# Tuning a nanobody against Desulfofustis PqqD

A tyrosine sits in a loop just past a helix of PqqD (coenzyme PQQ synthesis protein D) from Desulfofustis, offering a binder both an aromatic ring and a hydroxyl. Around it are helical leucines and several charged side chains. All structures and binding outcomes here come from computer prediction, with no laboratory measurement behind them.

Target sequence: MKNTAVPVVNPDYLVEQFDNEVVLFSLNGAEVVALNQTAHLVWRLCHEDLTVQEMIDLLSDTYPGQAEEIRADVLAALEKMAEHGIIELSDGS

Starting nanobody: QVQLVESGGGLVQAGGSLRLSCAASGSDFKILAMGWYRQAPGKQRELVAVIFKGVEPIYADSVEGRSTISSDNAKNTVYLQLSSLKPEDTAVYYCNAKAVRRGGRSDLGVYWGQGTQVTVSS

Predicted complex (target, then binder):
Amino acid sequence: MKNTAVPVVNPDYLVEQFDNEVVLFSLNGAEVVALNQTAHLVWRLCHEDLTVQEMIDLLSDTYPGQAEEIRADVLAALEKMAEHGIIELSDGS
Amino acid sequence: QVQLVESGGGLVQAGGSLRLSCAASGSDFKILAMGWYRQAPGKQRELVAVIFKGVEPIYADSVEGRSTISSDNAKNTVYLQLSSLKPEDTAVYYCNAKAVRRGGRSDLGVYWGQGTQVTVSS
Repeated sequence: MKNTAVPVVNPDYLVEQFDNEVVLFSLNGAEVVALNQTAHLVWRLCHEDLTVQEMIDLLSDTYPGQAEEIRADVLAALEKMAEHGIIELSDGS
Repeated sequence: QVQLVESGGGLVQAGGSLRLSCAASGSDFKILAMGWYRQAPGKQRELVAVIFKGVEPIYADSVEGRSTISSDNAKNTVYLQLSSLKPEDTAVYYCNAKAVRRGGRSDLGVYWGQGTQVTVSS
């Protein structure tokens, strides 16, 4: 996954909160995906036209001293959401 | 372009409470997150609490259960309610905002207030 990519959210998913869990479900009801706290935050940031690197920088500034863990967590969350079709990484470059 | 003004600091006895406020002003910006950091003498600045738009607040372990962050999005204002205050909470508290510029490609900016002193006496 390239740090210059801009994730694009699939508008056919809605978010709901159940018992402190965040769940995305598709409008047609065929897909249900639970997000942990980190993935939920990353998904929200995908609405803001940020590059992968800008998301990592923003979160690393918010939680100083955890930059390597944050990079890994962001990339893992984005990859998982892309596999389920929740986001698209349209620039693959 | 974004100016942050903190208020609500002061002197309080241990076990007491304070409410801090931070108002963001300026034009041509969209706030993505607002939060509070603090710095005690001789220590590094540390996160206290942060709220991202549309996400549940995140708290540092040291203040979890004793603090509440909330926002008034219509006023671009964030509040930090501190309770059960301890002398180790003594610090300068800084407001922080992460914002993007309207009208173009995103330009992520990080903005800081001037800080407000909180002093907790025993």

Numbering runs sequentially along each chain and follows no antibody scheme. That tyrosine is the target's Tyr63. Each variant is compared with the working design, meaning the best so far, initially the starting nanobody.

## F52N

F52N, in CDR2, makes predicted affinity far lower. The binder's Phe52 lies against target Leu41, Leu45, Leu58, Leu59 and Thr62, whereas the asparagine variant has no reliable binding pose. A small polar amide probably cannot replace a ring on such a greasy surface.

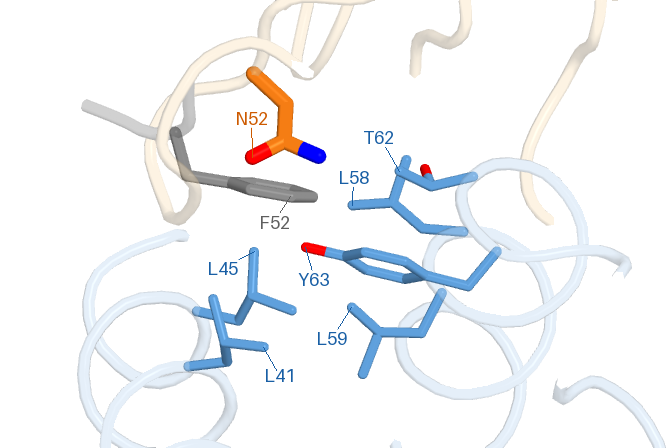
F52N by target Leu41, Leu45, Leu58, Leu59 and Thr62, with the old side chain gray, the new one orange and target residues blue. Here and below, any dashes link polar atoms that lie close in one sampled model; some don't hold up in repeat predictions, and the text doesn't count them.

## F52L and I58L

With F52L and I58L, both in CDR2, predicted affinity is lower. Of the ring's former partners, binder Leu52 reaches only target Leu41, while position 58 still meets target Tyr63. Lost coverage at 52 is the likelier cause, though neither substitution is tested alone.

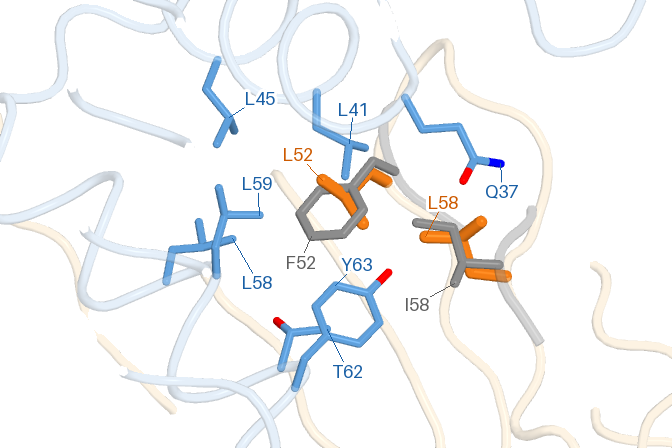
F52L and I58L near target Leu41, Leu45, Leu58 and Tyr63.

## V55Q

Predicted affinity is lower with V55Q in CDR2. Binder Val55 touches target Leu41 and Arg44, but glutamine keeps only Leu41. Binder Lys53 also loses its backbone hydrogen bond to Arg44, and Phe52 loses target Leu45. Compact valine may help seat the whole loop.

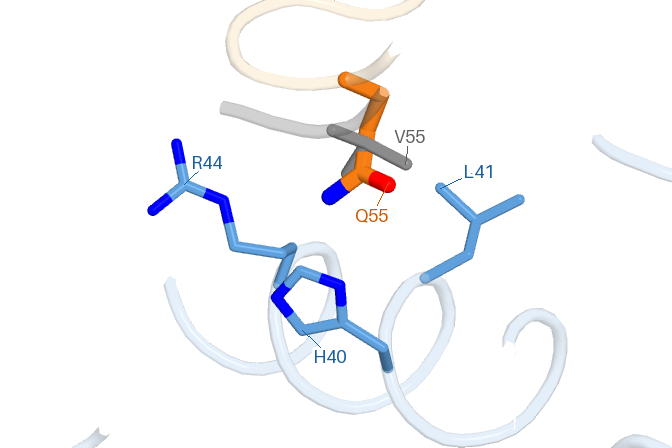
V55Q beside target His40, Leu41 and Arg44.

## E56R

E56R, in CDR2, gives higher predicted affinity. Glutamate hydrogen-bonds to target Gln17, whereas arginine bonds to the backbone of target Asp19, and binder Ser106 gains a bond to target Glu54. A long, positive donor plausibly suits this acidic loop. E56R enters the working design.

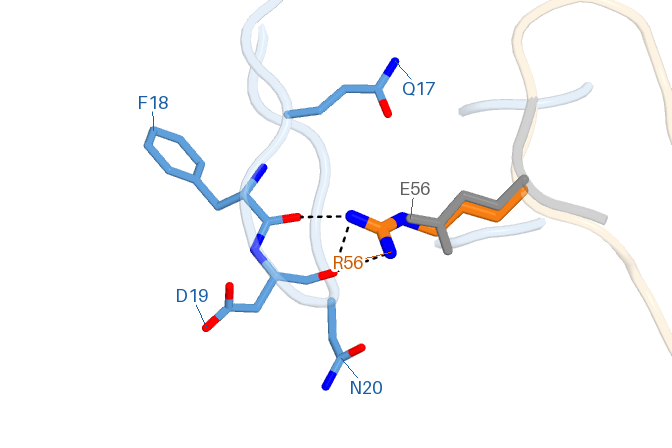
E56R near target Gln17, Asp19 and Asn20.

## L108P and V110A

Pairing L108P with V110A in CDR3 leaves predicted affinity about the same. Leucine at 108 contacts target Leu58, and proline adds Leu50 and Glu54. Alanine at 110, however, only grazes target Asp61, which valine rests against. A gain and a loss may cancel, and the pair is not kept.

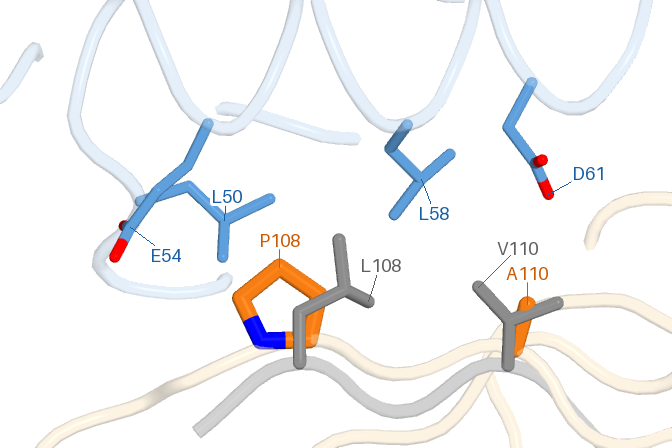
L108P and V110A with target Leu50, Glu54, Leu58 and Asp61.

## L108P

On its own, L108P yields higher predicted affinity. Proline again spreads across target Leu50, Glu54 and Leu58, and its ring may stiffen CDR3. Binder Tyr37 gains a hydrogen bond to target Asp61's backbone, although Phe52 loses target Leu58. The comparison implies that V110A offset the benefit in the previous variant. L108P is carried forward.

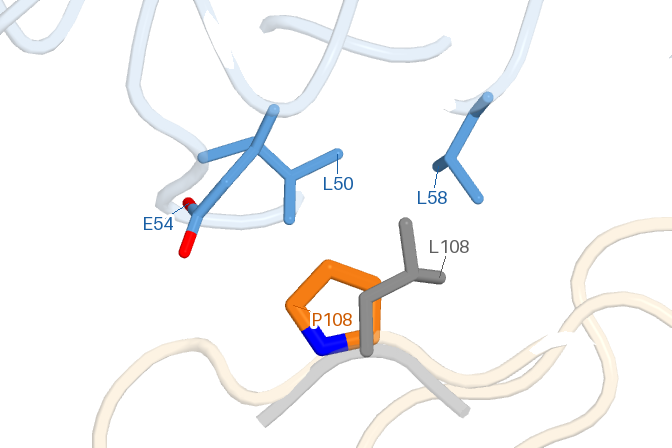
L108P against target Leu50, Glu54 and Leu58.

## V100L and V110A

Predicted affinity comes out lower for V100L with V110A, both in CDR3. Leucine at 100 settles against target Leu50, which valine only skims, but alanine again pulls back from target Asp61. Binder Val55 also loses target His40. V110A is already suspect, so the effect of V100L remains unclear.

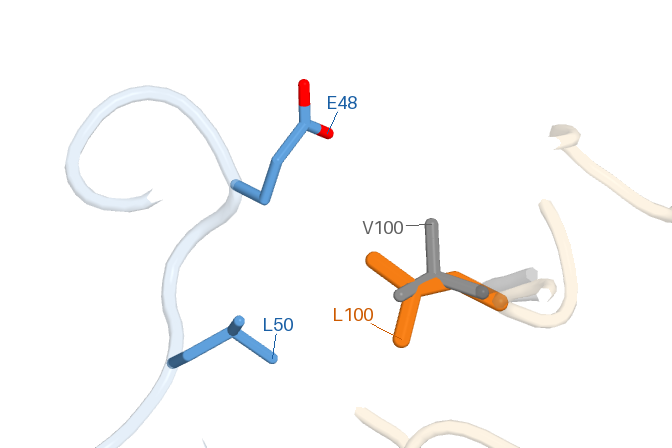
V100L near target Glu48 and Leu50.

## G54S and P108A

Combining G54S in CDR2 with P108A in CDR3 makes predicted affinity far lower. Serine lacks the backbone hydrogen bond that binder Gly54 makes to target Gln17, and alanine keeps only target Leu58 among proline's partners. Both loops give something up, so the blame cannot be divided.

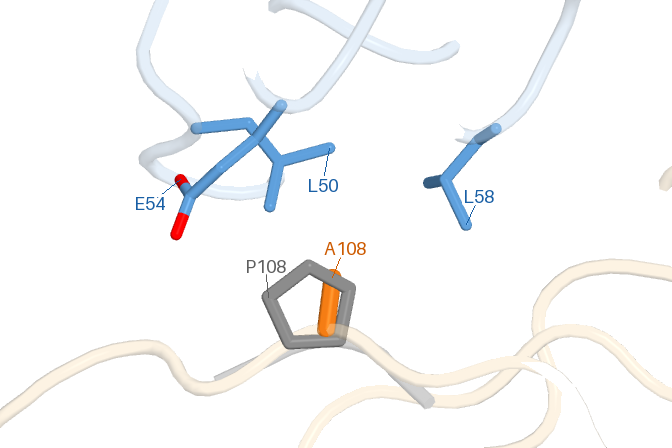
P108A beside target Leu50, Glu54 and Leu58.

## I58R and P108A

I58R with P108A produces little change in predicted affinity. Arginine keeps isoleucine's contact with target Tyr63 but not Leu41, and alanine merely brushes target Leu50 and Leu58. Either arginine compensates for the missing proline, or G54S caused much of the previous drop. The working design stays put.

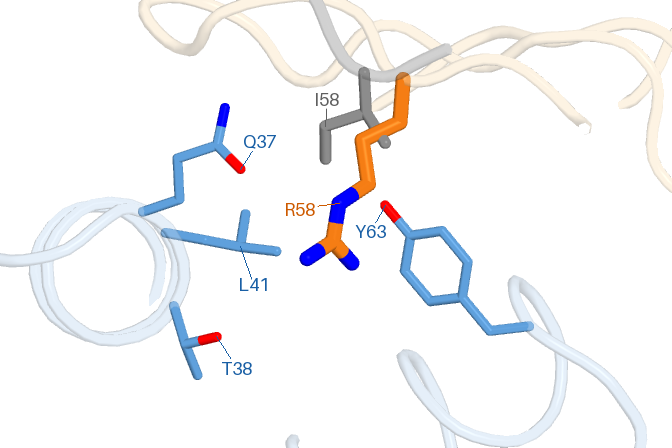
I58R near target Gln37, Leu41 and Tyr63.

## S106N

Predicted affinity is essentially unchanged by S106N in CDR3. Serine, which in this working design bonds to target Asp49's backbone, gives way to an asparagine bonding to Glu48's. It looks like an even trade, and serine stays.

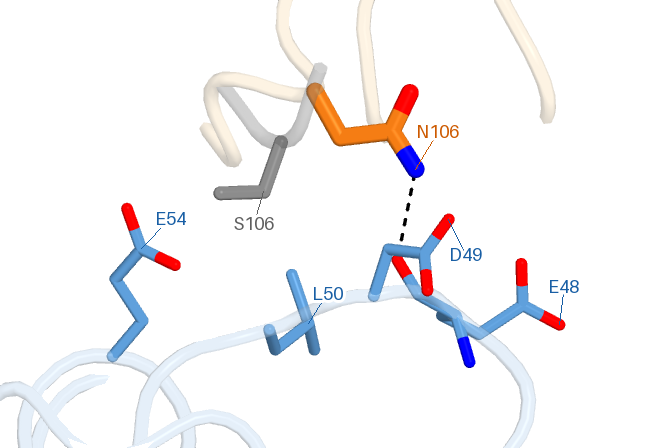
S106N by target Glu48, Asp49 and Glu54.

## I58S and D107P

I58S in CDR2 and D107P in CDR3 together give higher predicted affinity. Serine gives up target Leu41 but adds a hydrogen bond to Tyr63 while still touching it. Aspartate at 107 has no steady partner, and proline only grazes target Glu54, but the swap removes a negative charge near an acidic surface and may stiffen the loop. Either substitution could be responsible. Both are kept, despite binder Tyr37 losing several contacts.

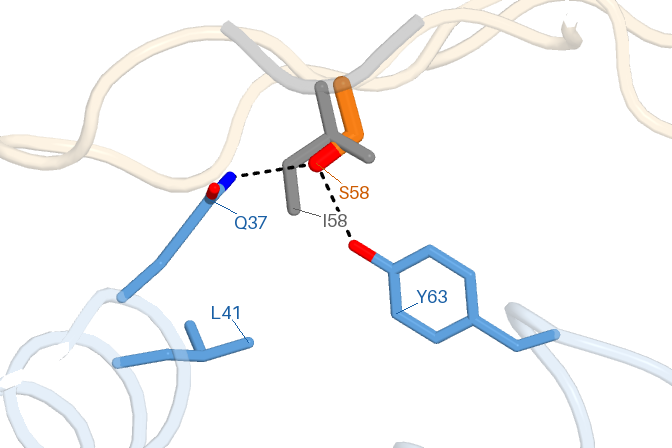
I58S with target Gln37, Leu41 and Tyr63.

## G54N

G54N leaves predicted affinity about level and is not adopted. Asparagine leans on target Arg44 in place of glycine's backbone bond to Gln17. That bond is apparently replaceable, so its loss alone is a poor explanation for the earlier G54S and P108A result.

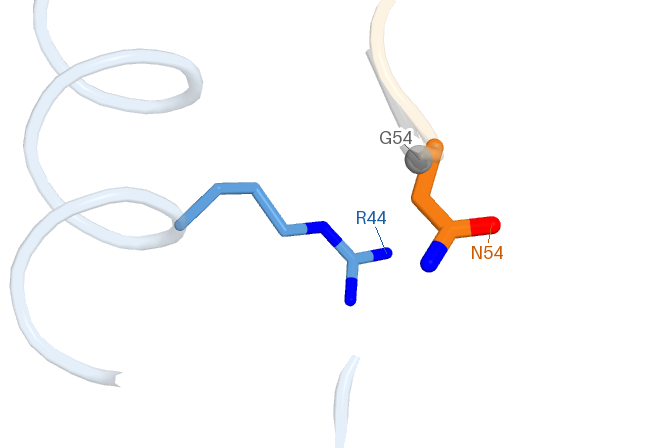
G54N beside target Arg44.

## S58E

With S58E, predicted affinity holds steady. Glutamate preserves serine's contact and hydrogen bond with target Tyr63 and also reaches Gln37. The extra reach seems to add little, so serine remains.

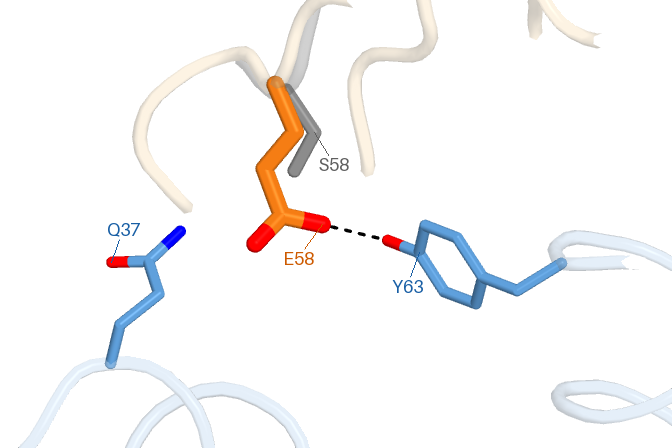
S58E near target Gln37 and Tyr63.

## L32M and R56V

Predicted affinity is lower with L32M in CDR1 plus R56V. Methionine extends leucine's contact with target Glu48 to Leu50 and Leu58. Valine leaves target Asn20, where arginine now rests, for Leu41 and Arg44. Meanwhile, binder Phe52 loses target Leu45 and Val55 loses Leu41. Losing arginine and unsettling CDR2 may outweigh the new contacts, but the substitutions are not separated.

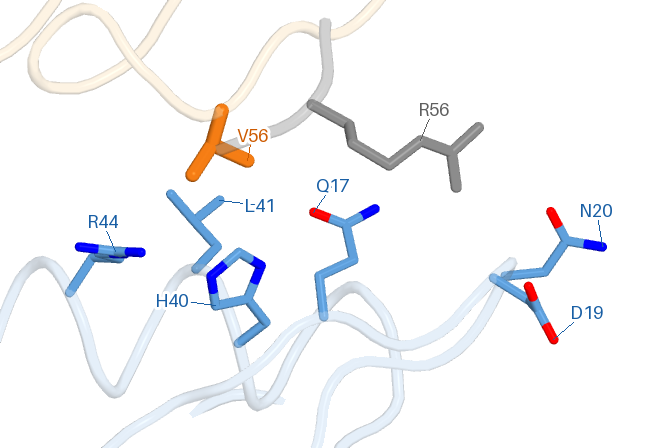
R56V among target Asp19, Asn20, Leu41 and Arg44.

## S106T

S106T makes no real difference to predicted affinity and is set aside. By now serine only skims target Glu54, and threonine has no consistent partner, so there is probably little to lose.

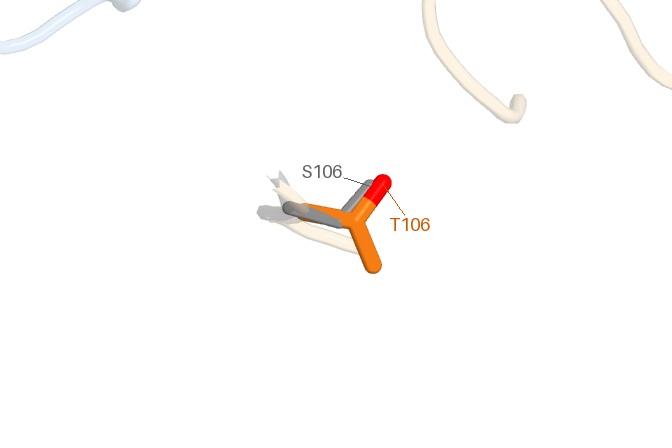
S106T, with no target residue close enough to draw.

## R105D

R105D, in CDR3, leaves predicted affinity about the same. Arginine forms salt bridges with target Asp49 and Glu54 and bonds to Asp49's backbone, while aspartate makes no lasting contact. The contacts do not explain this tolerance, though exposed salt bridges often contribute little. Arginine stays.

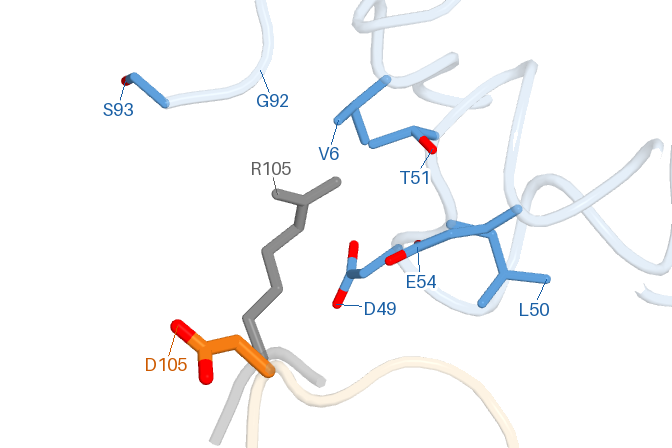
R105D near target Asp49 and Glu54.

## K30R

Predicted affinity is little changed by K30R in CDR1. Arginine retains lysine's salt bridge to target Glu48, with less side-chain packing. Either positive residue seems to serve, and lysine is kept.

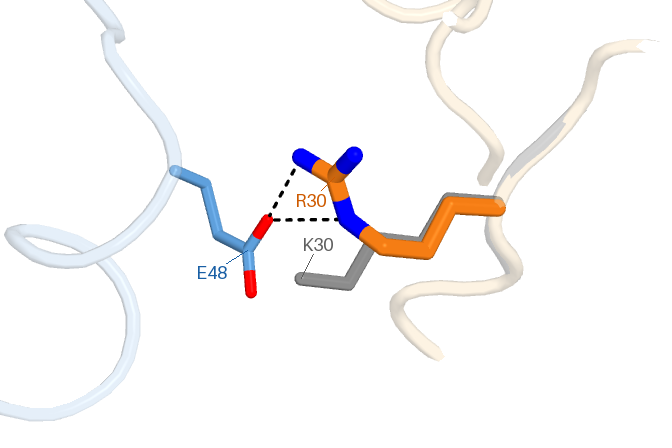
K30R beside target Glu48.

## The final design

The best design carries E56R, I58S, D107P and L108P. Its predicted affinity is far higher than the starting nanobody's, and its interface is modelled with confidence.

Final sequence: QVQLVESGGGLVQAGGSLRLSCAASGSDFKILAMGWYRQAPGKQRELVAVIFKGVRPSYADSVEGRSTISSDNAKNTVYLQLSSLKPEDTAVYYCNAKAVRRGGRSPPGVYWGQGTQVTVSS

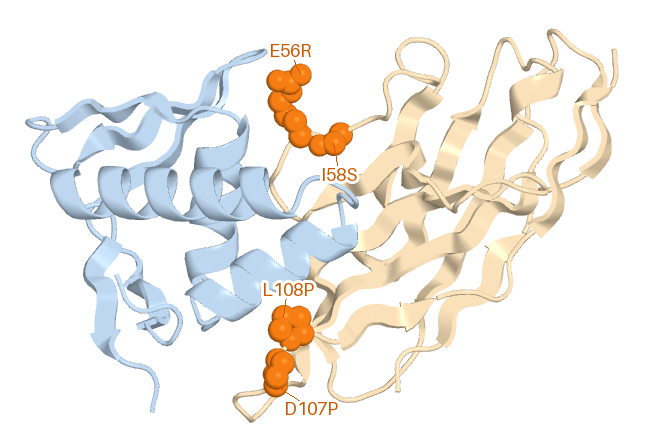
The final complex, with the target pale blue, the binder pale orange and side chains that differ from the start as orange spheres.

## What the predictions favor against PqqD

The predictions favor a large aromatic at binder position 52, covering target Leu41, Leu45, Leu58, Leu59 and Thr62, with compact Val55 alongside at target His40, Leu41 and Arg44. Arginine is preferred to glutamate at binder 56, facing the target's Asp19–Asn20 loop. At binder 58, serine and glutamate both hydrogen-bond to target Tyr63 and fare alike.

In CDR3, they favor Pro108 across target Leu50, Glu54 and Leu58, and Val110 against target Asp61. Pro107 is supported only in combination with Ser58. Binder Tyr37, Leu47, Val50 and Lys98 also contact the target's Asp61–Tyr63 stretch, but are never varied. Binder positions 30, 105 and 106 tolerate the substitutions tried.

Avoid a smaller side chain at binder 52, glutamine at 55, alanine at 110, and the pairings G54S with P108A and L32M with R56V. Extra contacts at the edge deserve caution when they come with poorer modelled coverage of the target's leucine patch.